# A nanobody against a DUF2489 domain protein, swap by swap

We start with a 121-residue nanobody, modelled against a mostly helical face of a DUF2489 domain-containing protein from Xanthomonadaceae. Every structure here is computed, and every effect on binding reflects how a prediction rates the interface, with nothing measured.

The target: MTQHMSHEEYIQSVRTRVVEICSGILDGTFPVLEGCRLLSSLRWEAQVDQSDTDFDTFTAIDSETDALPIGEVRRNWDPEALQALEPEIRSATEWASSLALPACKAVVQRFGA

The starting design: QVQLQESGGGLVQAGGSLRLSCAASRSLGDGYTMNWYRQPPGMQRELVATIFKADIAIYADSVKGRFTISRDRARNTVYLQMNSLKPEDTGVYYCNAQRPYSLPSDGNNYWGQGTQVTVSS

Predicted complex (target, then binder):
């Protein structure tokens, strides 16, 4: 290990963030749609295999819901339009949870041990 | 109304391969996720593979690296290539077209009648 911050130390910091997001999804404190979007964006920095099905799940959820206003972009939307979309966002959240919860559990076990 | 028709099932020796097909009676467009499920003898139906509208695929752990789901949009057909088959893969395989953001238990999905796959030791 070098005397500076190593490549491995950086990867571990990304994986710690991944575990935090996954744990928040699992315990209901982090929105599943926003969490999957973040997890998908962190995939390469966390050095996840190209064949990783758990991160493929997060990427699929992100892709399937990319038209929905999730997270901070909601501030740019007409409030009446957001209200009209809430039933669809709720359905997408329930659907996404059915896929993401098992994937998050697996990731926490692999990264957080 | 859409009808799904599975084909390609049969009897095969362990280590062998089969390719299942699921033909839709008309185009489902970009709005449906396509799934393969299987029901092993005496067990509940379980998800095997999913292909999303962006062609991202996910797999059950038990079939990773052995099975590949794919889609031919021009023929309205979804395939499941099954390699290195094991006796544990025996069951009835069902094709399913799932509406956006629906759960498998929802009544708005289309199901095929199933095709039997039997893997002998």
């Amino acid at each position: 290990m070098t005397q500076h911050m190593s490549h491995e130390e950086y990867i571990q910091s990304v994986r710690t963030r991944v575990v935090e997001i996954c744990s928040g999804i699992l315990d209901g404190t982090f929105p599943v749609l926003e969490g999957c979007r973040l997890l998908s964006s962190l995939r390469w920095e966390a050095q996840v295999d190209q064949s990783d099905t758990d991160f493929d799940t997060f990427t699929a959820i992100d892709s399937e819901t990319d038209a929905l206003p999730i997270g901070e972009v909601r501030r740019n939307w007409d409030p009446e339009a957001l209200q009209a979309l809430e039933p669809e966002i709720r359905s997408a959240t329930e659907w996404a949870s059915s896929l993401a919860l098992p994937a998050c559990k697996a990731v926490v076990q692999r990264f957080g041990a | 109304q859409v009808q799904l028709q599975e084909s390609g099932g049969g009897l095969v020796q362990a280590g062998g391969s089969l390719r299942l097909s699921c033909a839709a009676s008309r185009s489902l467009g970009d709005g449906y996720t396509m799934n393969w499920y299987r029901q092993p003898p005496g067990m509940q139906r379980e998800l095997v593979a999913t292909i999303f509208k962006a062609d991202i695929a996910i797999y059950a752990d038990s079939v990773k690296g052995r099975f590949t789901i794919s889609r031919d949009r021009a023929r309205n057909t979804v395939y499941l290539q099954m390699n290195s088959l094991k006796p544990e893969d025996t069951g009835v395989y069902y094709c399913n077209a799932q509406r956006p953001y629906s759960l498998p238990s929802d009544g708005n999905n289309y199901w095929g009648q199933g095709t039997q796959v039997t893997v002998s030791s």

Numbering runs sequentially along each chain, without an antibody scheme. From the binder's CDR3 loop, Tyr101 lies against target Thr65, Leu68, Glu88, Ser91, Ala92 and Trp95, and hydrogen bonds to the backbone of target Glu64. In CDR2, Phe52 rests on target Ala60, Glu64, Trp95 and Leu99, while Lys53 leans on that same glutamate and makes a backbone hydrogen bond to it.

Further along, binder Ile56 covers target Thr59 and Ala60, and binder Ile58 meets target Thr53, Asp56 and Thr57. Lys64, in the binder's framework, also reaches target Thr53. Each trial changes the binder, starting from the best design so far, which we call the current lead.

## Trial 1

With Lys53Val and Tyr101Phe, the predicted affinity falls sharply. The variant cannot be placed reliably, so we reason from the old contacts. Phenylalanine keeps the ring but lacks the hydroxyl that bonds to the backbone of target Glu64, and valine offers a shorter chain to lay against that glutamate. Either loss could matter.

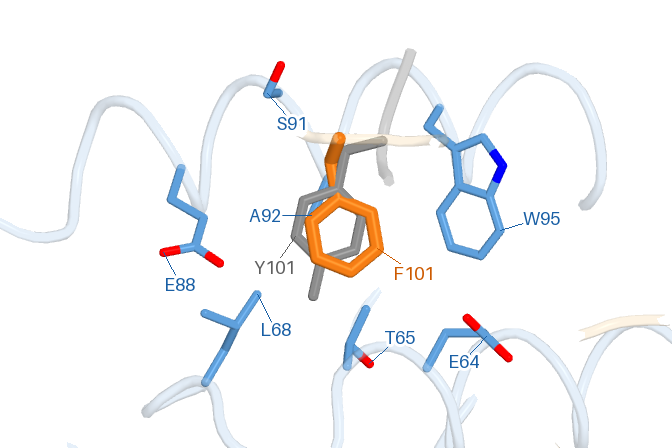
Tyr101Phe near target Glu64, Thr65 and Trp95, with the old side chain gray, the new one orange and target residues blue. Each close-up shows one of several predicted models, with close polar atoms joined by dashes; the description keeps to bonds found in a majority of the models.

## Trial 2

Asp55Gly and Pro100Arg make predicted binding stronger. Neither original residue has a steady contact, nor does the new glycine, but Arg100 brushes target Glu64 and Glu88. Elsewhere, binder Lys53 gains a salt bridge to target Asp66 and binder Lys64 a hydrogen bond to target Thr53, while Phe52 leaves target Leu99.

Removing a negative charge and adding a positive one plausibly suits this acidic surface, though we cannot divide the credit. We carry both swaps forward.

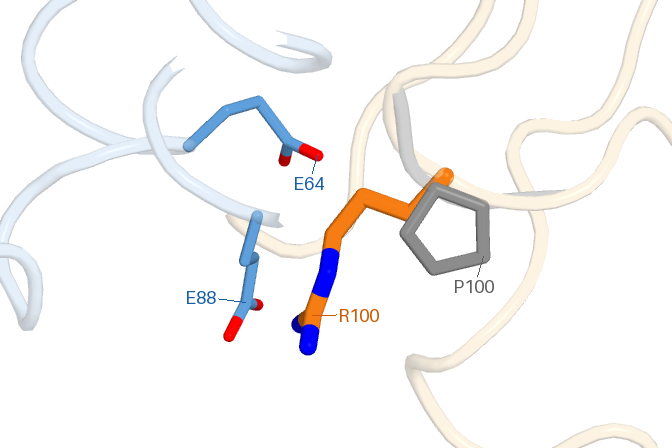
Pro100Arg beside target Glu64 and Glu88.

## Trial 3

The computed affinity of the Phe52His, Tyr101Met variant comes out far behind the current lead, and no dependable complex emerges. Histidine would put a smaller, more polar ring against target Ala60 and Trp95, and methionine has neither the ring nor the hydroxyl of tyrosine. Both sites may suffer.

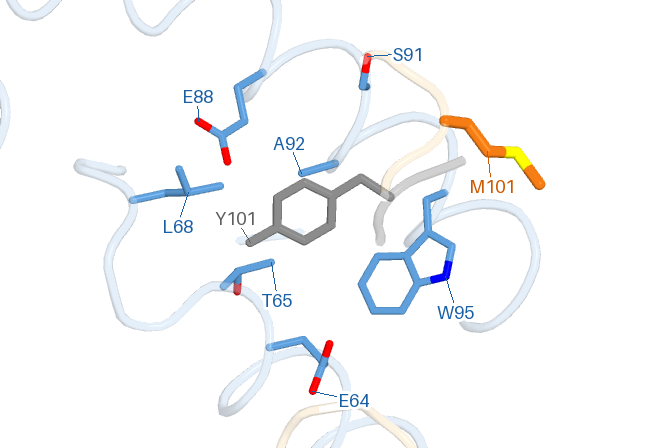
Tyr101Met, overlaid on the earlier pose, with target Glu64, Leu68 and Trp95.

## Trial 4

The Phe52Leu, Lys53Met variant is expected to bind far less tightly than the current lead. Its placement is uncertain, even with binder Tyr101 intact. Leucine is hydrophobic but offers target Trp95 no flat ring, and neutral methionine cannot form the salt bridge to target Asp66. Greasy side chains alone seem insufficient for this pair of positions.

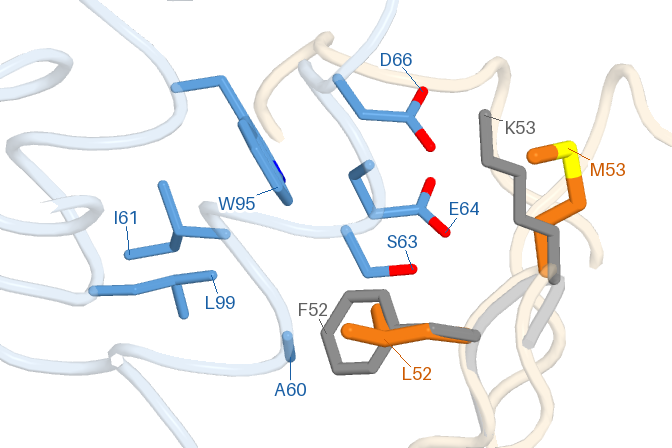
Phe52Leu and Lys53Met, overlaid on the earlier pose, with target Ala60, Glu64, Asp66 and Trp95.

## Trial 5

The Ala54Gly, Tyr101Trp variant shows greatly reduced binding in the prediction. Tryptophan keeps most of the tyrosine's neighbours and hydrogen bonds to target Glu88, but loses target Leu68 and the bond to the Glu64 backbone. Binder Gly54 gives up a light touch on target Ser63, and Phe52 regains target Leu99. The larger ring may fit the site poorly, although glycine could also loosen CDR2.

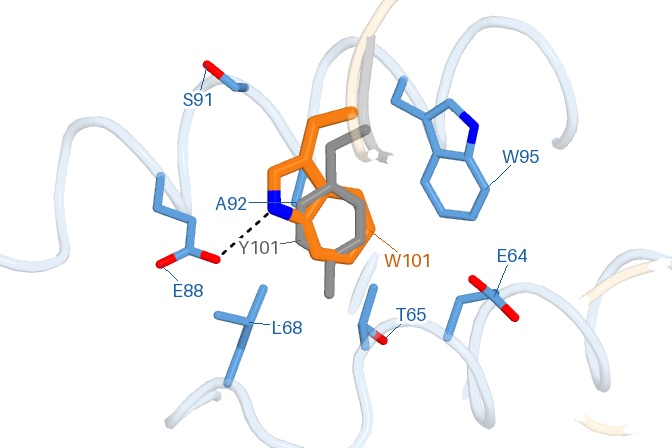
Tyr101Trp among target Glu64, Leu68, Glu88 and Trp95.

## Trial 6

With Tyr59Arg and Ser102Asn, the modelled affinity drops steeply. The old residues only graze target Thr53 and Trp95, respectively, and their replacements make no lasting contact. Binder Tyr101 also stops leaning against target Glu64. Such small changes do not really explain so large a drop.

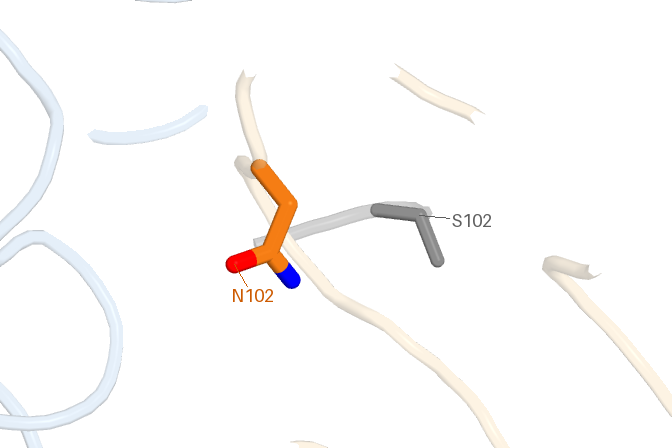
Ser102Asn, with the old binder overlaid on the new pose and no target residue near enough to draw.

## Trial 7

Lys53Tyr and Tyr101His make predicted binding much weaker, leaving no trustworthy arrangement to inspect. Tyrosine at 53 removes the charge that pairs with target Asp66. Histidine at 101 can hydrogen bond, but it is shorter than tyrosine and may not reach the backbone of target Glu64.

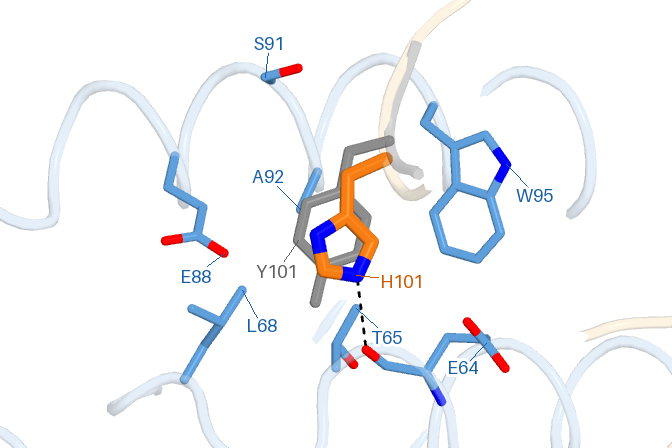
Tyr101His with target Glu64, Thr65 and Trp95.

## Trial 8

Set against the current lead, the Ala54Asn, Leu103Tyr variant comes out behind in computed affinity. Asn54 settles against target Ser63, and Tyr103 trades leucine's light touches on target Glu94, Trp95 and Ser98 for a hydrogen bond to the Glu94 backbone. Meanwhile, binder Lys64 loses its hydrogen bond to target Thr53. Perhaps the new contacts are paid for by a poorer fit elsewhere.

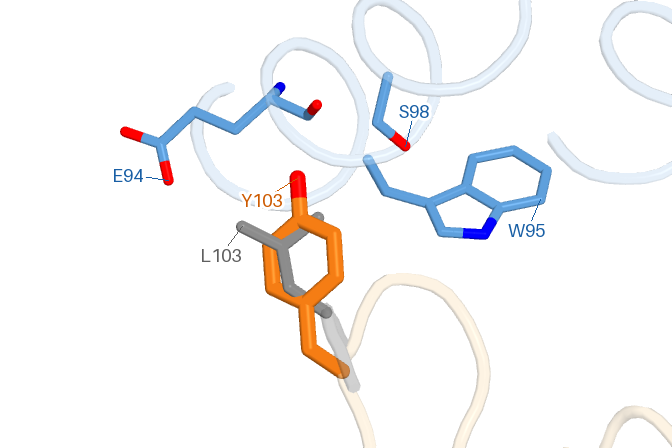
Leu103Tyr beside target Glu94, Trp95 and Ser98.

## Trial 9

The Phe52Asp, Tyr101Trp variant is predicted to hold the target far less tightly, and it finds no convincing position. Aspartate replaces a hydrophobic ring with a negative charge near target Glu64, which probably repels it. Tryptophan, as in trial 5, removes the hydroxyl that bonds to the target backbone.

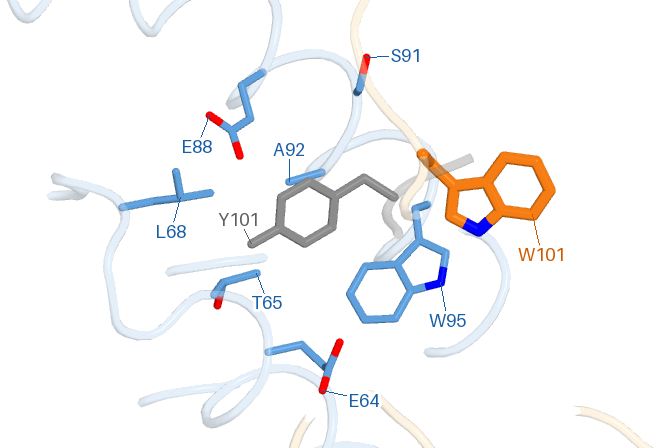
Tyr101Trp, overlaid on the earlier pose, with target Glu64, Glu88 and Trp95.

## Trial 10

The Phe52Asn, Ile58Ala variant shows much poorer computed binding. We have no reliable complex, but both swaps remove hydrophobic surface: the ring against target Ala60, Glu64 and Trp95, and the branched chain against target Asp56. Keeping binder Tyr101 apparently cannot compensate.

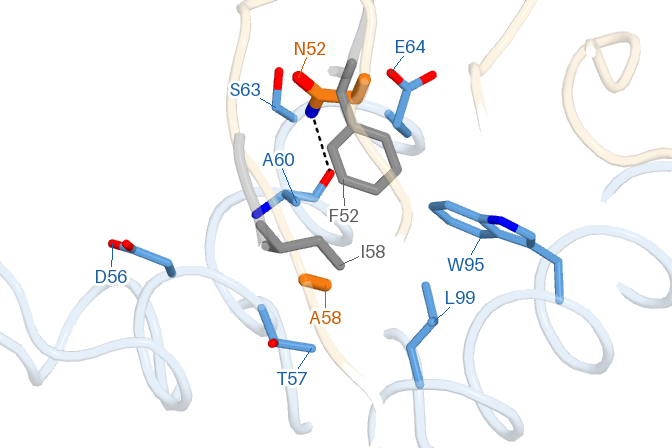
Phe52Asn and Ile58Ala with target Asp56, Ala60, Glu64 and Trp95.

## Trial 11

With Thr33Ile and Arg99Lys, the predicted affinity rises. In CDR1, Thr33 only skims target Glu64, whereas isoleucine also reaches the edge of the contact with target Trp95. Binder position 99 has no steady partner before or after. Binder Phe52 recovers target Leu99, and Tyr101 eases off target Glu64 while keeping its hydrogen bond.

Extra hydrophobic surface beside the tryptophan may help, but the contact is light and the swaps come together. Both join the current lead.

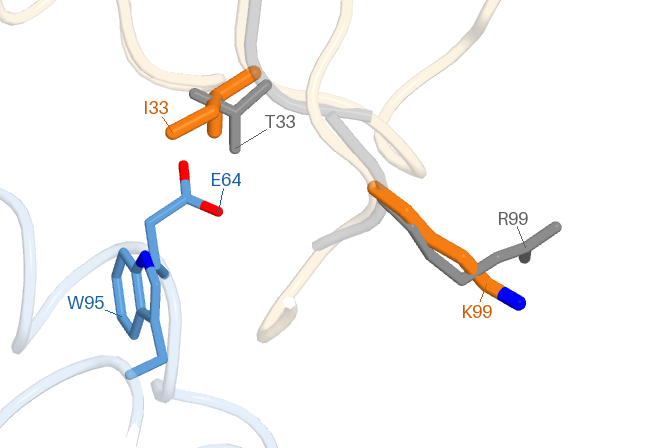
Thr33Ile and Arg99Lys with target Glu64 and Trp95.

## Trial 12

Phe52Tyr and Asn109Gly make modelled binding stronger. Tyrosine preserves the ring's contacts with target Ala60, Glu64 and Trp95, though not Leu99, and binder Ile56 loses a contact with target Asp56. Binder position 109 has no steady contact in either form.

The contacts do not explain the gain, though they suggest there is room for a hydroxyl on this ring. We keep both swaps.

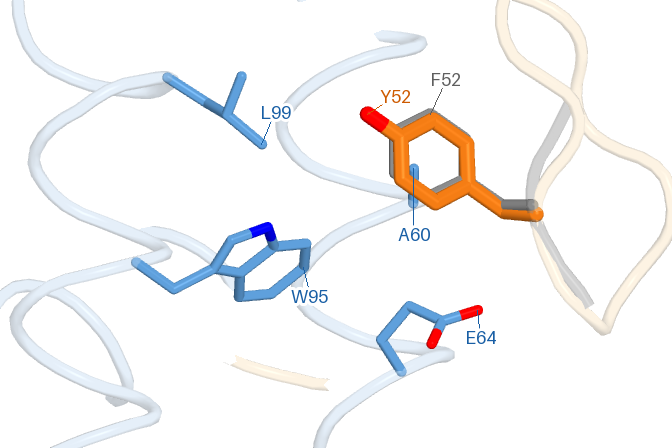
Phe52Tyr among target Ala60, Glu64, Trp95 and Leu99.

## Trial 13

The predicted affinity of the Ser102Phe, Gly109Asp variant trails that of the current lead. Despite its size, phenylalanine only grazes target Trp95, as serine does, and binder Tyr52 loses its contact with that tryptophan. Asp109 finds no partner, but adds negative charge against an acidic target. Either effect could contribute.

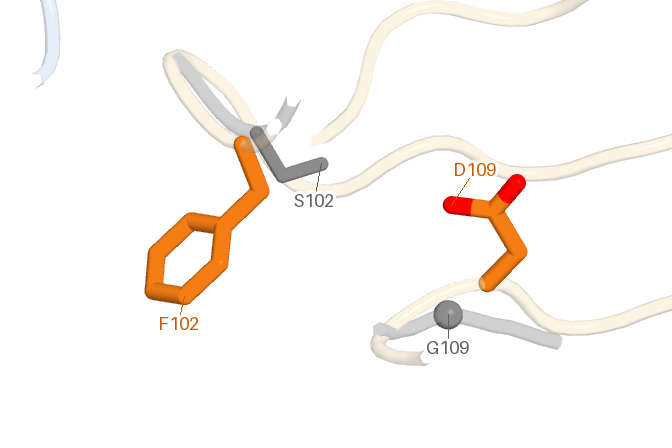
Ser102Phe and Gly109Asp, with no target residue near enough to draw.

## Trial 14

The Ile56Tyr, Gln98Arg variant is expected to bind much less tightly. Tyr56 still covers target Thr59 and Ala60, and now also rests against and hydrogen bonds to target Asp56. Arg98, like glutamine, just brushes target Trp95. Binder Lys53 shifts a hydrogen bond from the backbone of target Ser63 to that of Glu64, and binder Ile58 picks up target Ala60.

Nothing here clearly accounts for the loss. Notice that a busier interface can still fare worse.

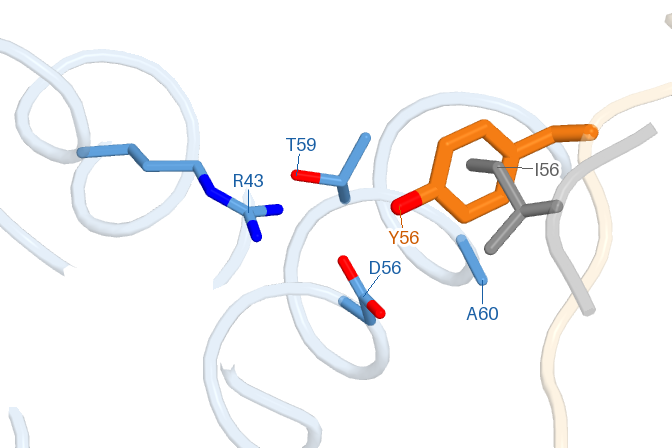
Ile56Tyr with target Arg43, Asp56, Thr59 and Ala60.

## Trial 15

The Ile58Ala, Tyr101Arg variant shows sharply reduced predicted binding. Arginine looks well accommodated: it keeps the bond to the backbone of target Glu64, forms a salt bridge with Glu88 and adds a backbone hydrogen bond to Ser91. Alanine, however, lets go of target Thr53 and Asp56.

Binder Tyr52 also loses target Trp95, and binder Lys64 its bond to target Thr53, despite new contacts from binder Lys53, Ile56 and Leu103. The damage could come from the shortened side chain, the missing ring or both.

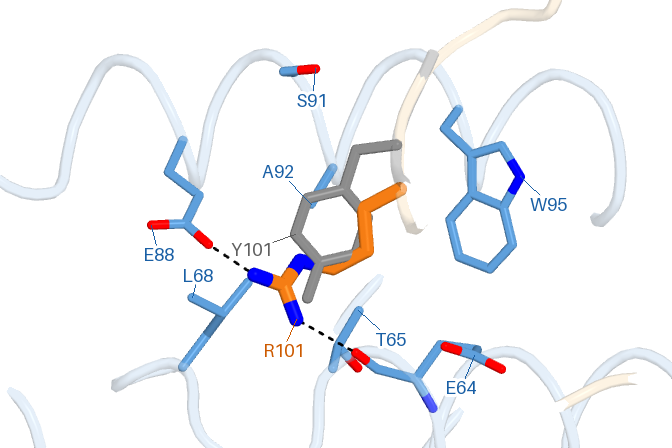
Tyr101Arg among target Glu64, Glu88, Ser91 and Trp95.

## Trial 16

With Tyr52Asp and Ile58Leu, the computed affinity falls a long way. Asp52 loses target Ala60 and Trp95 and sits close to the like charge of Glu64. Leu58 keeps target Asp56 but exchanges Thr53 for Thr57, and binder Ile33 gains contact with target Glu64. Repulsion and the lost ring are the likeliest explanation, though leucine may contribute.

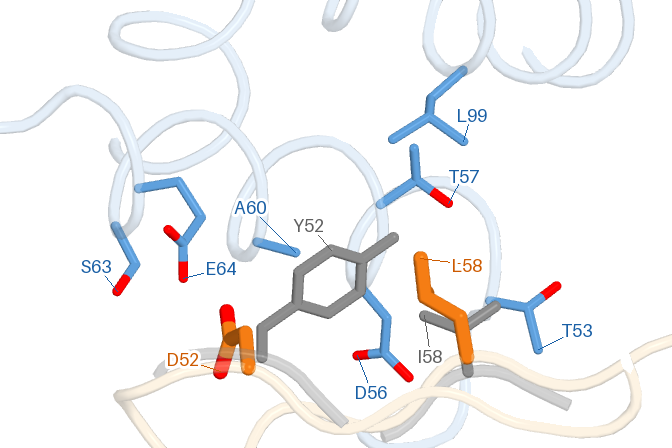
Tyr52Asp and Ile58Leu with target Thr53, Asp56, Ala60 and Glu64.

## Trial 17

Lys53Tyr and Tyr101Asn make predicted binding far weaker, and the complex is left uncertain. Losing lysine removes the amino group that reaches target Asp66 and the Ser63 backbone. Asparagine is probably too small to span the space between target Glu64 and Trp95 as tyrosine does.

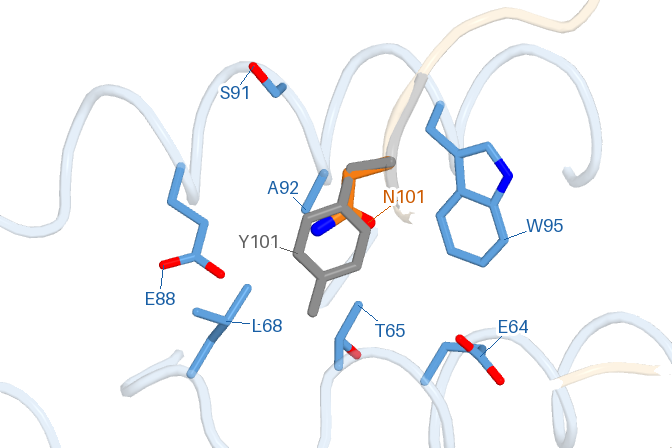
Tyr101Asn, overlaid on the earlier pose, with target Glu64, Ala92 and Trp95.

## Trial 18

The Tyr101Leu, Leu103Tyr variant comes out far behind in modelled affinity, with no well-defined placement. The loop keeps its composition, but tyrosine moves from a closely surrounded site to one that only skirts target Glu94, Trp95 and Ser98. It apparently cannot do the same job there, and leucine at 101 has no hydroxyl to offer.

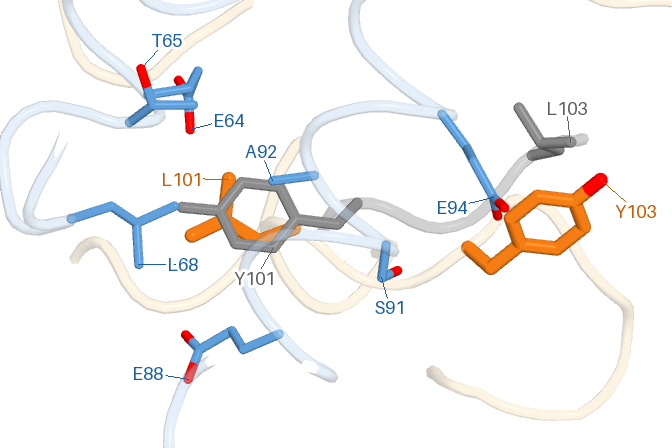
Tyr101Leu and Leu103Tyr with target Glu64, Leu68, Ala92 and Glu94.

## Trial 19

The Tyr101Met, Ser102Gly variant is predicted to bind far less tightly than the current lead. Methionine retains only target Ala92 and Trp95, and glycine loses serine's light touch on Trp95. Binder Arg100 engages target Glu64 through a salt bridge and a hydrogen bond to its backbone, but binder Ile33 loses target Trp95, and Lys53 its bond to target Ser63. The arginine's new contacts seem unable to make up for a poorly filled site.

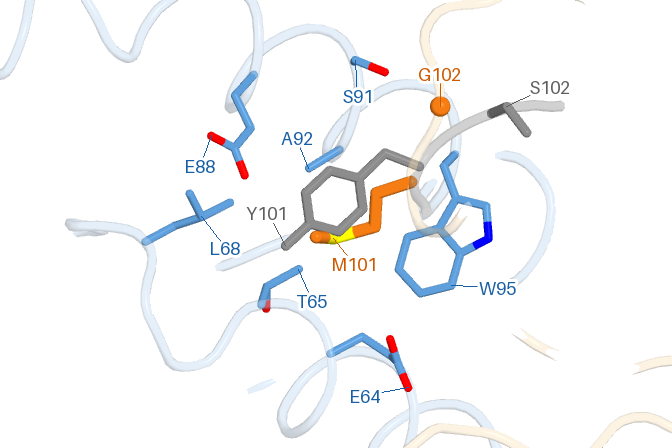
Tyr101Met and Ser102Gly with target Glu64, Ala92 and Trp95.

## What this target wants

The best design is the one from trial 12, predicted to bind far better than the start. It carries Thr33Ile, Phe52Tyr, Asp55Gly, Arg99Lys, Pro100Arg and Asn109Gly.

Its sequence: QVQLQESGGGLVQAGGSLRLSCAASRSLGDGYIMNWYRQPPGMQRELVATIYKAGIAIYADSVKGRFTISRDRARNTVYLQMNSLKPEDTGVYYCNAQKRYSLPSDGNGYWGQGTQVTVSS

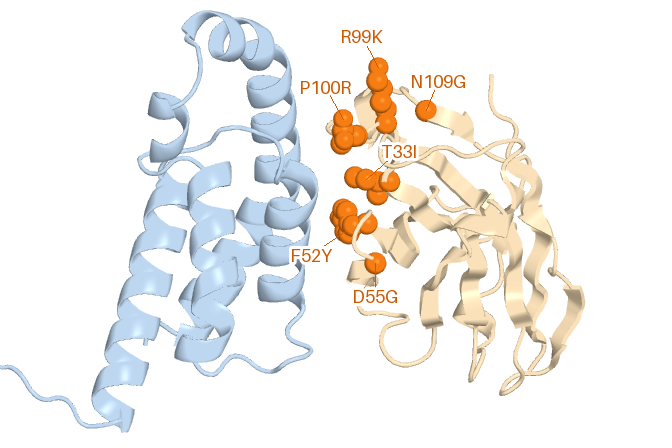
The final complex, with the target pale blue, the binder pale orange and side chains that differ from the start as orange spheres.

Because the swaps come in pairs, our conclusions about single positions are inferences. Most consistently, the predictions favor tyrosine at binder position 101, with its ring between the target's helices and its hydroxyl on the backbone of target Glu64. Every variant that replaces it fares far worse. At binder position 52, they favor tyrosine or phenylalanine against target Ala60, Glu64 and Trp95, while variants with histidine, leucine, asparagine or aspartate all fall far behind.

Around those rings, they favor positive side chains with polar partners. In the final model, binder Lys53 pairs with target Asp66, binder Arg100 forms a salt bridge with target Glu88, and binder Lys64 hydrogen bonds to target Thr53 and the Ser51 backbone. Isoleucines complete the binder's surface, with 33 against target Trp95, 56 over target Thr59 and Ala60, and 58 against target Thr53 and Asp56.

The predictions argue against placing an acid beside target Glu64, shrinking binder Ile58, or adding bulk at the rim simply to gain contacts. Nor is positive charge enough, since variants with arginine at binder positions 59, 98 or 101 all do poorly. What they favor is a binder that keeps the rings at 52 and 101, flanks them with compact hydrophobic side chains, and meets target Asp66 and Glu88 with Lys53 and Arg100.